# Mutating an antibody Fv against a GntR-type HTH protein

The binder covered a largely loop-built surface of an HTH gntR-type domain-containing protein from Eubacteriales. Acidic side chains, threonines and exposed backbone lay there among small hydrophobic patches, bordered by helices. All structures and outcomes here were computed, and no antibody was made or measured.

Target sequence: MIINFDSKEPIYFQIITYFKQQMVLGKLGLGEEVPSRRELATMLKVNANTVQRAYKEMEDMGMIQTVRNFPSTITTDEIIVQHIRKELIEDAVGKFIKAMEDINVTPAEIMKILGDKLVK

Starting Fv: VH: EVQLQESGPSLVKPSQTLSLTCSVTGVSIKNLELNWIRKFPGNKFEYMGYINHKGYGYYNPSLKSRISFTRDTSKNQFYLKLNSVTTEDTATYYCAINAGMIWGAGTTVTVSS VL: DVVMTQSPVSLPVSLGDQASISCRSSQSLVLKNGNNRLHWFLQKPGQSPKLLIYKASERFSGVPDRFSGSGSGTDFTFKISRVEAEDLGVYFCFQLYTSFWTFGGGTKLEIK

Folding the sequences together gives this model.
């Protein structure tokens, strides 16, 4: 498991984003076991409290389930994965649009650029 | 120790509503996915559906609108209701959590006049 | 629906024999990470299912190493190297590749 952390976002949030991406890509499947909090902290060389926060938030979102004395597991709910995919797409599009607005790129120019970039 | 225990009537008449309870001890059900499965005579299992982490039910299409799931996080219980039962609904009913890693022992329900 | 076909239906053995059970799925159960979403469990009368093998080949904690699983994609095998009296019961495979799980028809392991 490899995460290239950047300094712009909290580490716990980058862990959550990584799990979201792996789930959407089908690299973490429905009901699959995930590493323990301690195992993940060791693998990523991050503070155990950071991993605990990430796992707690993922539990609250329904991304993972935790039962004492059993491995934590990825949701078995395909609808959660579908919502995550939509969220990731909408976030990327929103950031793109904001960046274009900040340099006064018009919607017409955006559509032309996207048309040219997506041709092949 | 995490334990699941199914409870409810052992005999239900055709056309009635079957109501079952799963009581969970050793873990809170609040953010868990909660599953119902049944086994017919002859060792045929059928997955009935689940309650998601927010409490919404998702049902196997084979049961259509006859089935509903609810939960009560304060009692740490979740419930199955199956309407308009027939003799074909005679089965042992199980609850399960943690992606099928933890099951109850099941409760046998006979549908007979 | 993903159809699970399990054979044999009944498997008579003597204590100490090797046992082999087959499970076949109507579609591939392998994820992009290479893991197979198939489990094996044992059920005895009046008891909860006891999971033995997950991801087609990995033993659950506390499961003796005489139990093993193999296969990938659509064809899976469960083996007991030396059958003991406590192993008697009905064995099932089931898939978790989809949200709605499906199960094999069971194999009754019984004494000759």

H: and L: mark the binder's heavy and light chains, each numbered sequentially, and unprefixed residues belong to the target. The heavy chain lay over Q65, V67 and T73 to D77, while CDR-L1 faced L25 to E32. Each design was compared with the parent sequence, the best found up to then.

## Design 1: K to S at position H:30, H to Y at position H:53

This pair left predicted affinity about unchanged and was not kept. Neither residue at H:30, in CDR-H1, held a steady contact. In CDR-H2, H:Y53 reproduced the histidine's hydrogen bond to the M61 backbone and its packing against M61, G62 and I80, suggesting that either polar ring suited the site.

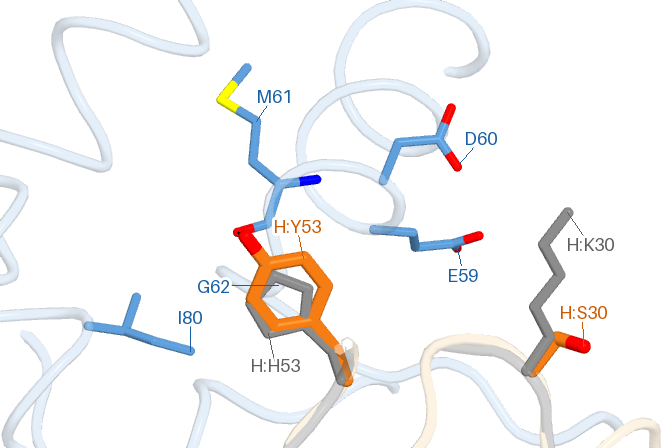
H to Y at position H:53 and K to S at position H:30 near D60, M61 and I80, with old side chains gray, new ones orange and target residues blue. Each close-up shows one of several predicted models, with close polar atoms joined by dashes; the text counts only contacts that most of the models share.

## Design 2: L to S at position H:32, N to L at position H:98, R to Y at position L:37, Y to Q at position L:54

The design scored far below the parent sequence, with no reliable binding pose. H:L32 had rested on V67, and framework L:Y54 on E33. H:N98 in CDR-H3 had hydrogen-bonded to T73 and the P71 backbone, which a leucine side chain cannot do, and L:R37 had bonded to the L30 and G31 backbone. No single mutation could be blamed.

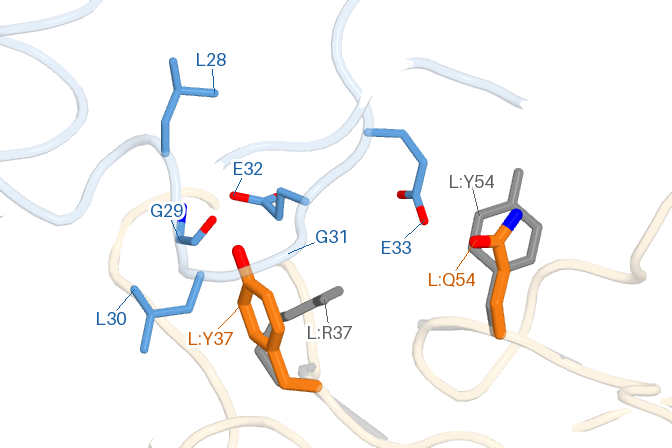
R to Y at position L:37 and Y to Q at position L:54, beside L30 to E33.

## Design 3: S to D at position L:99

This mutation brought a large predicted loss. The CDR-L3 serine had touched E78 and hydrogen-bonded to the T76 and E78 backbone, whereas the variant found no dependable pose. Aspartate probably failed because it lacks the hydroxyl donor and puts negative charge near D77 and E78.

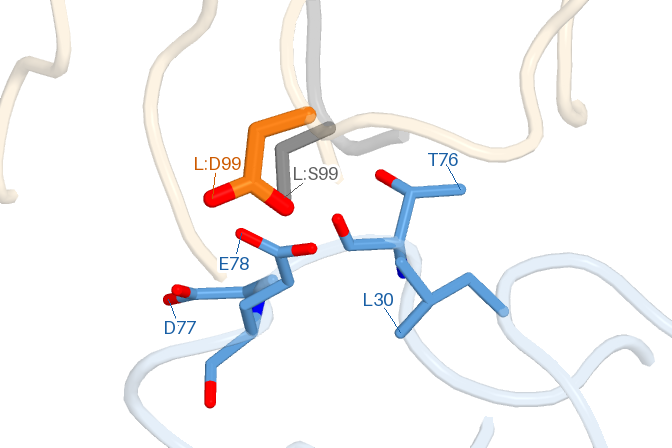
S to D at position L:99, with T76, D77 and E78.

## Design 4: L to Y at position L:96

With tyrosine here, the modelled interface deteriorated sharply, leaving no trustworthy pose. The CDR-L3 leucine had only grazed L30, so lost contact explained little. The larger ring may have crowded the target loop or the antibody itself.

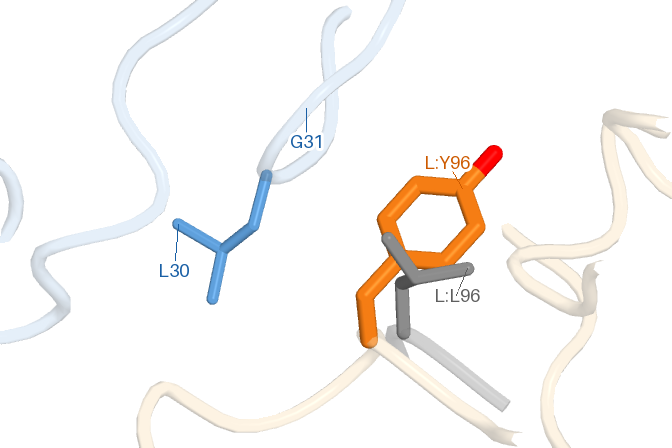
L to Y at position L:96, next to L30 and G31.

## Design 5: L to I at position H:32, M to L at position H:101

Predicted affinity increased, and this design became the parent sequence. Both sites actually loosened: H:I32 only brushed Q65 to V67, and H:L101 in CDR-H3 skimmed E33, F70, P71 and T73, where methionine had packed against all but P71. Elsewhere, H:N52 gained a hydrogen bond to D77 and H:A99 settled against T73. The benefit may therefore have been indirect.

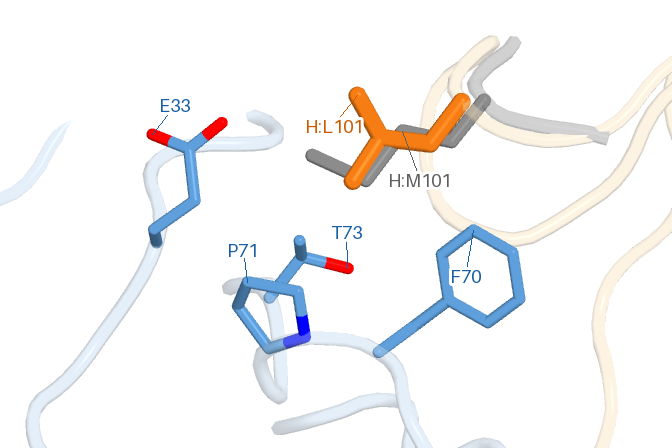
M to L at position H:101, among E33, F70, P71 and T73.

## Design 6: N to T at position H:35

The threonine variant outperformed the parent sequence in silico and replaced it. The CDR-H1 asparagine had lightly touched T76, and threonine made no lasting contact. Nearby H:E33 gained a hydrogen bond to Q65 and packing on T76, although H:N31 lost its backbone bond to Q65. The shorter side chain may have let H:E33 seat better.

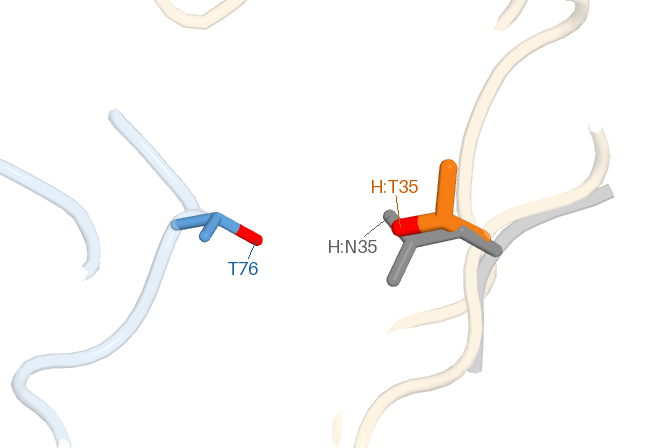
N to T at position H:35, near T76.

## Design 7: I to Y at position H:32, Y to K at position H:50, L to Q at position H:101, N to Y at position L:35

Together these caused a large predicted loss, and the pose became uncertain. H:Y50 in CDR-H2 had both hydrogen-bonded to and packed against D77, and L:N35 in CDR-L1 had bonded to E32. Lysine offered D77 a complementary charge but no ring, while two lightly touching aliphatic residues became bulkier or more polar. Any of these could have mattered.

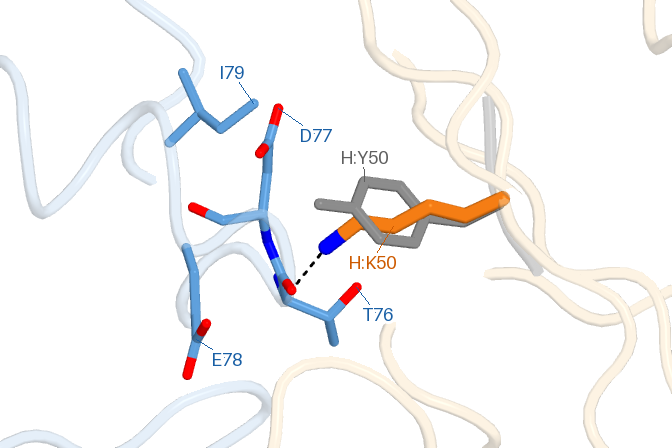
Y to K at position H:50, facing T76 to I79.

## Design 8: H to Y at position H:53, L to M at position H:101

The design scored level with the parent sequence, which stayed in place. H:Y53 again matched histidine's contacts, and methionine restored firmer packing on E33, P71 and T73. That this made no difference hinted that the gain in design 5 owed more to H:I32.

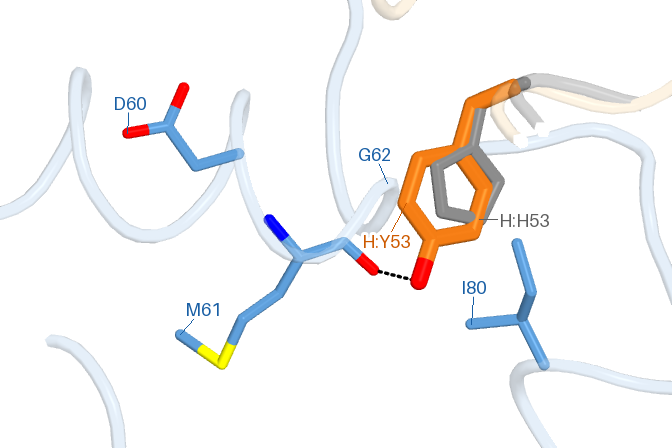
H to Y at position H:53, against M61, G62 and I80.

## Design 9: Y to R at position H:58, L to F at position H:101, R to S at position L:37, F to L at position L:100

Predicted affinity held roughly steady, and none of these mutations was carried forward. H:R58 loosened the tyrosine's packing on I79, L:S37 gave up the arginine's contacts, and H:E33 lost a bond to Q65. Meanwhile H:F101 packed against P71 and T73, and L:K55 formed a salt bridge with E33. Position L:100 stayed clear of the target. Gains and losses may have cancelled.

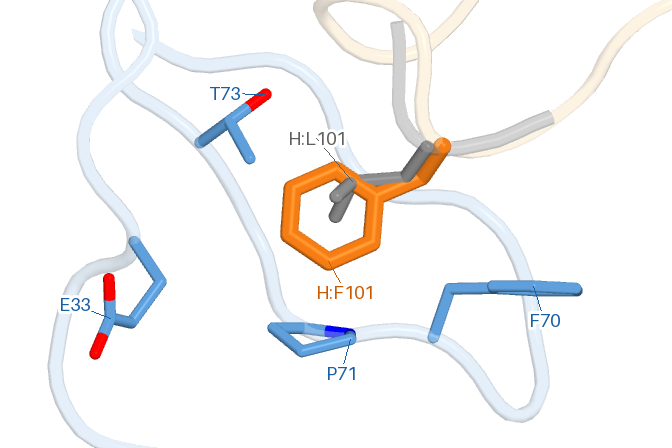
L to F at position H:101, with E33, F70, P71 and T73.

## Design 10: Y to R at position H:50, K to S at position L:32, K to D at position L:55, F to L at position L:60

This combination badly underperformed in silico and yielded no credible pose. It removed the tyrosine on D77 and the lysine bonded to the L25 backbone, and put an acid at L:55 in CDR-L2, close to E33. L:F60 had held no steady contact. Charge repulsion was a plausible but unisolated cause.

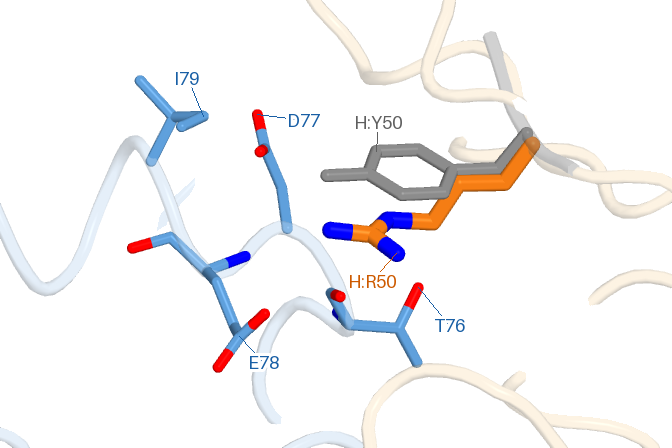
Y to R at position H:50, alongside T76 to I79.

## Design 11: T to N at position H:35, R to S at position L:37

The modelled interface deteriorated, so the pair was dropped. H:N35 brushed T76 again, and H:E33 lost the Q65 bond gained in design 6. L:S37 merely grazed L30, without the arginine's backbone bonds, and L:K32 let go of L25. New bonds from L:Y54 and L:S99 evidently did not compensate. Since design 9 had tolerated L:S37, reversing H:35 likely contributed.

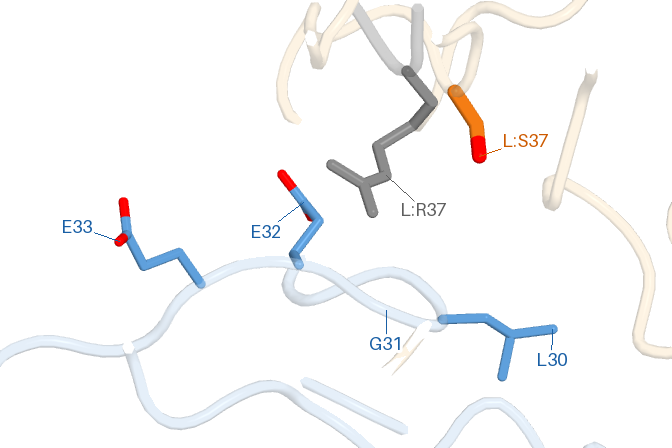
R to S at position L:37, near L30 to E33.

## Design 12: I to L at position H:32, Y to E at position H:50, L to Q at position L:31, F to N at position L:60

Predicted affinity decreased steeply, and no convincing pose emerged. Glutamate at H:50 would have faced the like-charged D77. The design also undid H:I32, replaced the leucine resting on G29 and altered the non-contacting L:60, so the cause remained unresolved.

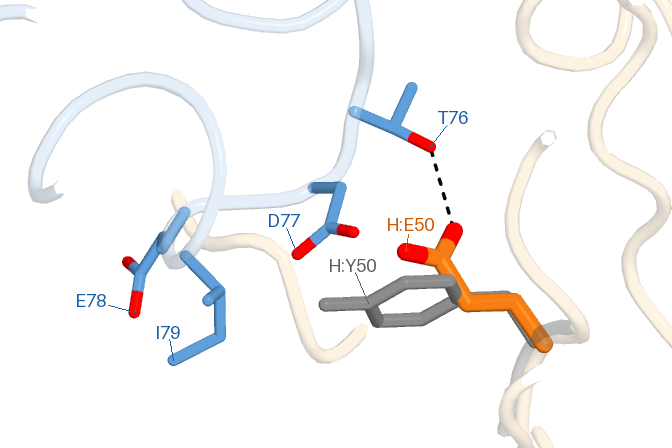
Y to E at position H:50, opposite D77 and its neighbors.

## Design 13: H to Y at position H:53, L to M at position H:101, L to S at position L:31, A to G at position L:56

These mutations produced a predicted gain and formed the new parent sequence. H:Y53 kept histidine's contacts, and H:M101 packed against E33 and T73. L:S31 exchanged packing on G29 for a light touch on E32, while L:56 remained out of contact. L:K32 gained packing on G26, and H:N31 bonded to Q65 as H:E33 lost a bond there. The heavy-chain pair had been neutral in design 8, which pointed to one or both light-chain mutations, perhaps through resettling of CDR-L1.

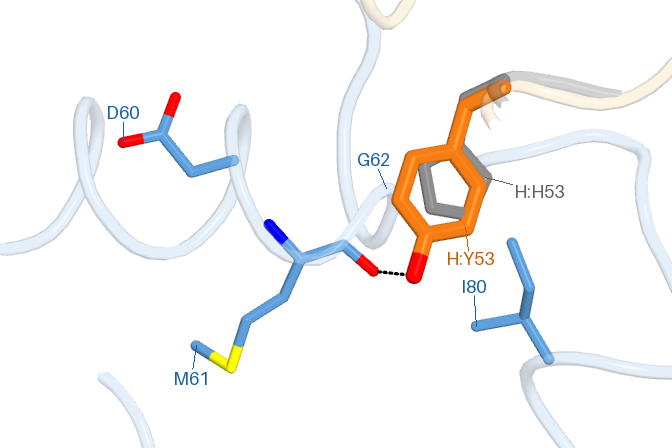
H to Y at position H:53, beside D60, M61, G62 and I80.

## Design 14: R to F at position L:37

Phenylalanine scored far below arginine and was not adopted. It packed against G29 and E32 but could not hydrogen-bond to the L30 and G31 backbone. L:N33 also lost its bond to E32, and L:K32 its packing on G26, despite added packing by L:N35 and L:L96. Serine had been less costly in its combinations, so the bulky ring probably did harm beyond the missing bonds.

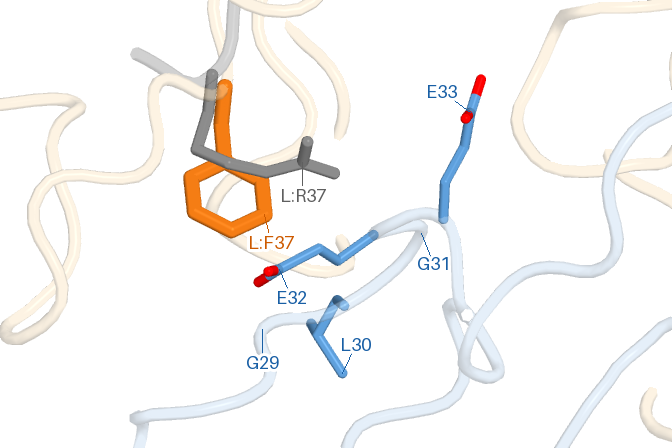
R to F at position L:37, against G29 to E33.

## What the predictions favor on this target

Design 13 was the best overall, scoring far above the start with a confidently modelled interface. It carried H:I32, H:T35, H:Y53, L:S31 and L:G56, with H:101 back at methionine.

Final Fv: VH: EVQLQESGPSLVKPSQTLSLTCSVTGVSIKNIELTWIRKFPGNKFEYMGYINYKGYGYYNPSLKSRISFTRDTSKNQFYLKLNSVTTEDTATYYCAINAGMIWGAGTTVTVSS VL: DVVMTQSPVSLPVSLGDQASISCRSSQSLVSKNGNNRLHWFLQKPGQSPKLLIYKGSERFSGVPDRFSGSGSGTDFTFKISRVEAEDLGVYFCFQLYTSFWTFGGGTKLEIK

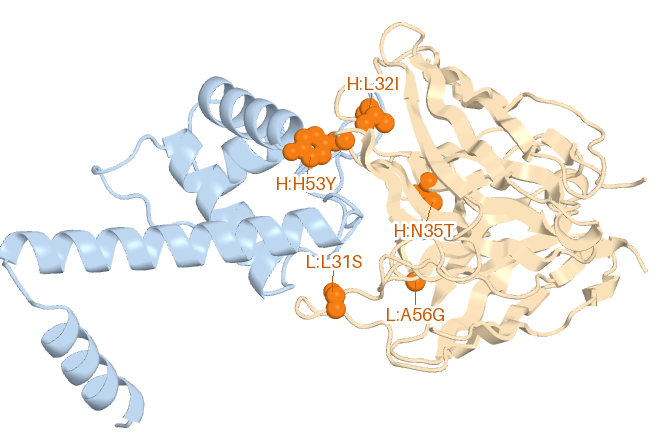
The final complex, with the target pale blue, the binder pale orange and side chains differing from the start as orange spheres.

The predictions favored hydrogen-bonding side chains along the target's loops: H:E33 at T75 and T76, H:N98 at P71 and T73, H:Y50 and H:N52 at D77, L:N33 and L:N35 at E32, and L:R37 at the L30 and G31 backbone. L:K55 paired with E33, while H:V2 and H:I102 covered hydrophobic V67. Most of these roles were inferred from contacts rather than isolated mutations.

Histidine or tyrosine suited H:53, and methionine, leucine or phenylalanine was tolerated at H:101. Threonine was preferred at H:35, with less direct support for isoleucine at H:32 and small residues at L:31 and L:56.

The clearest things to avoid were aspartate at L:99, tyrosine at L:96 and phenylalanine at L:37. Charged replacements for H:Y50 also accompanied large predicted losses, though always in combination with other mutations.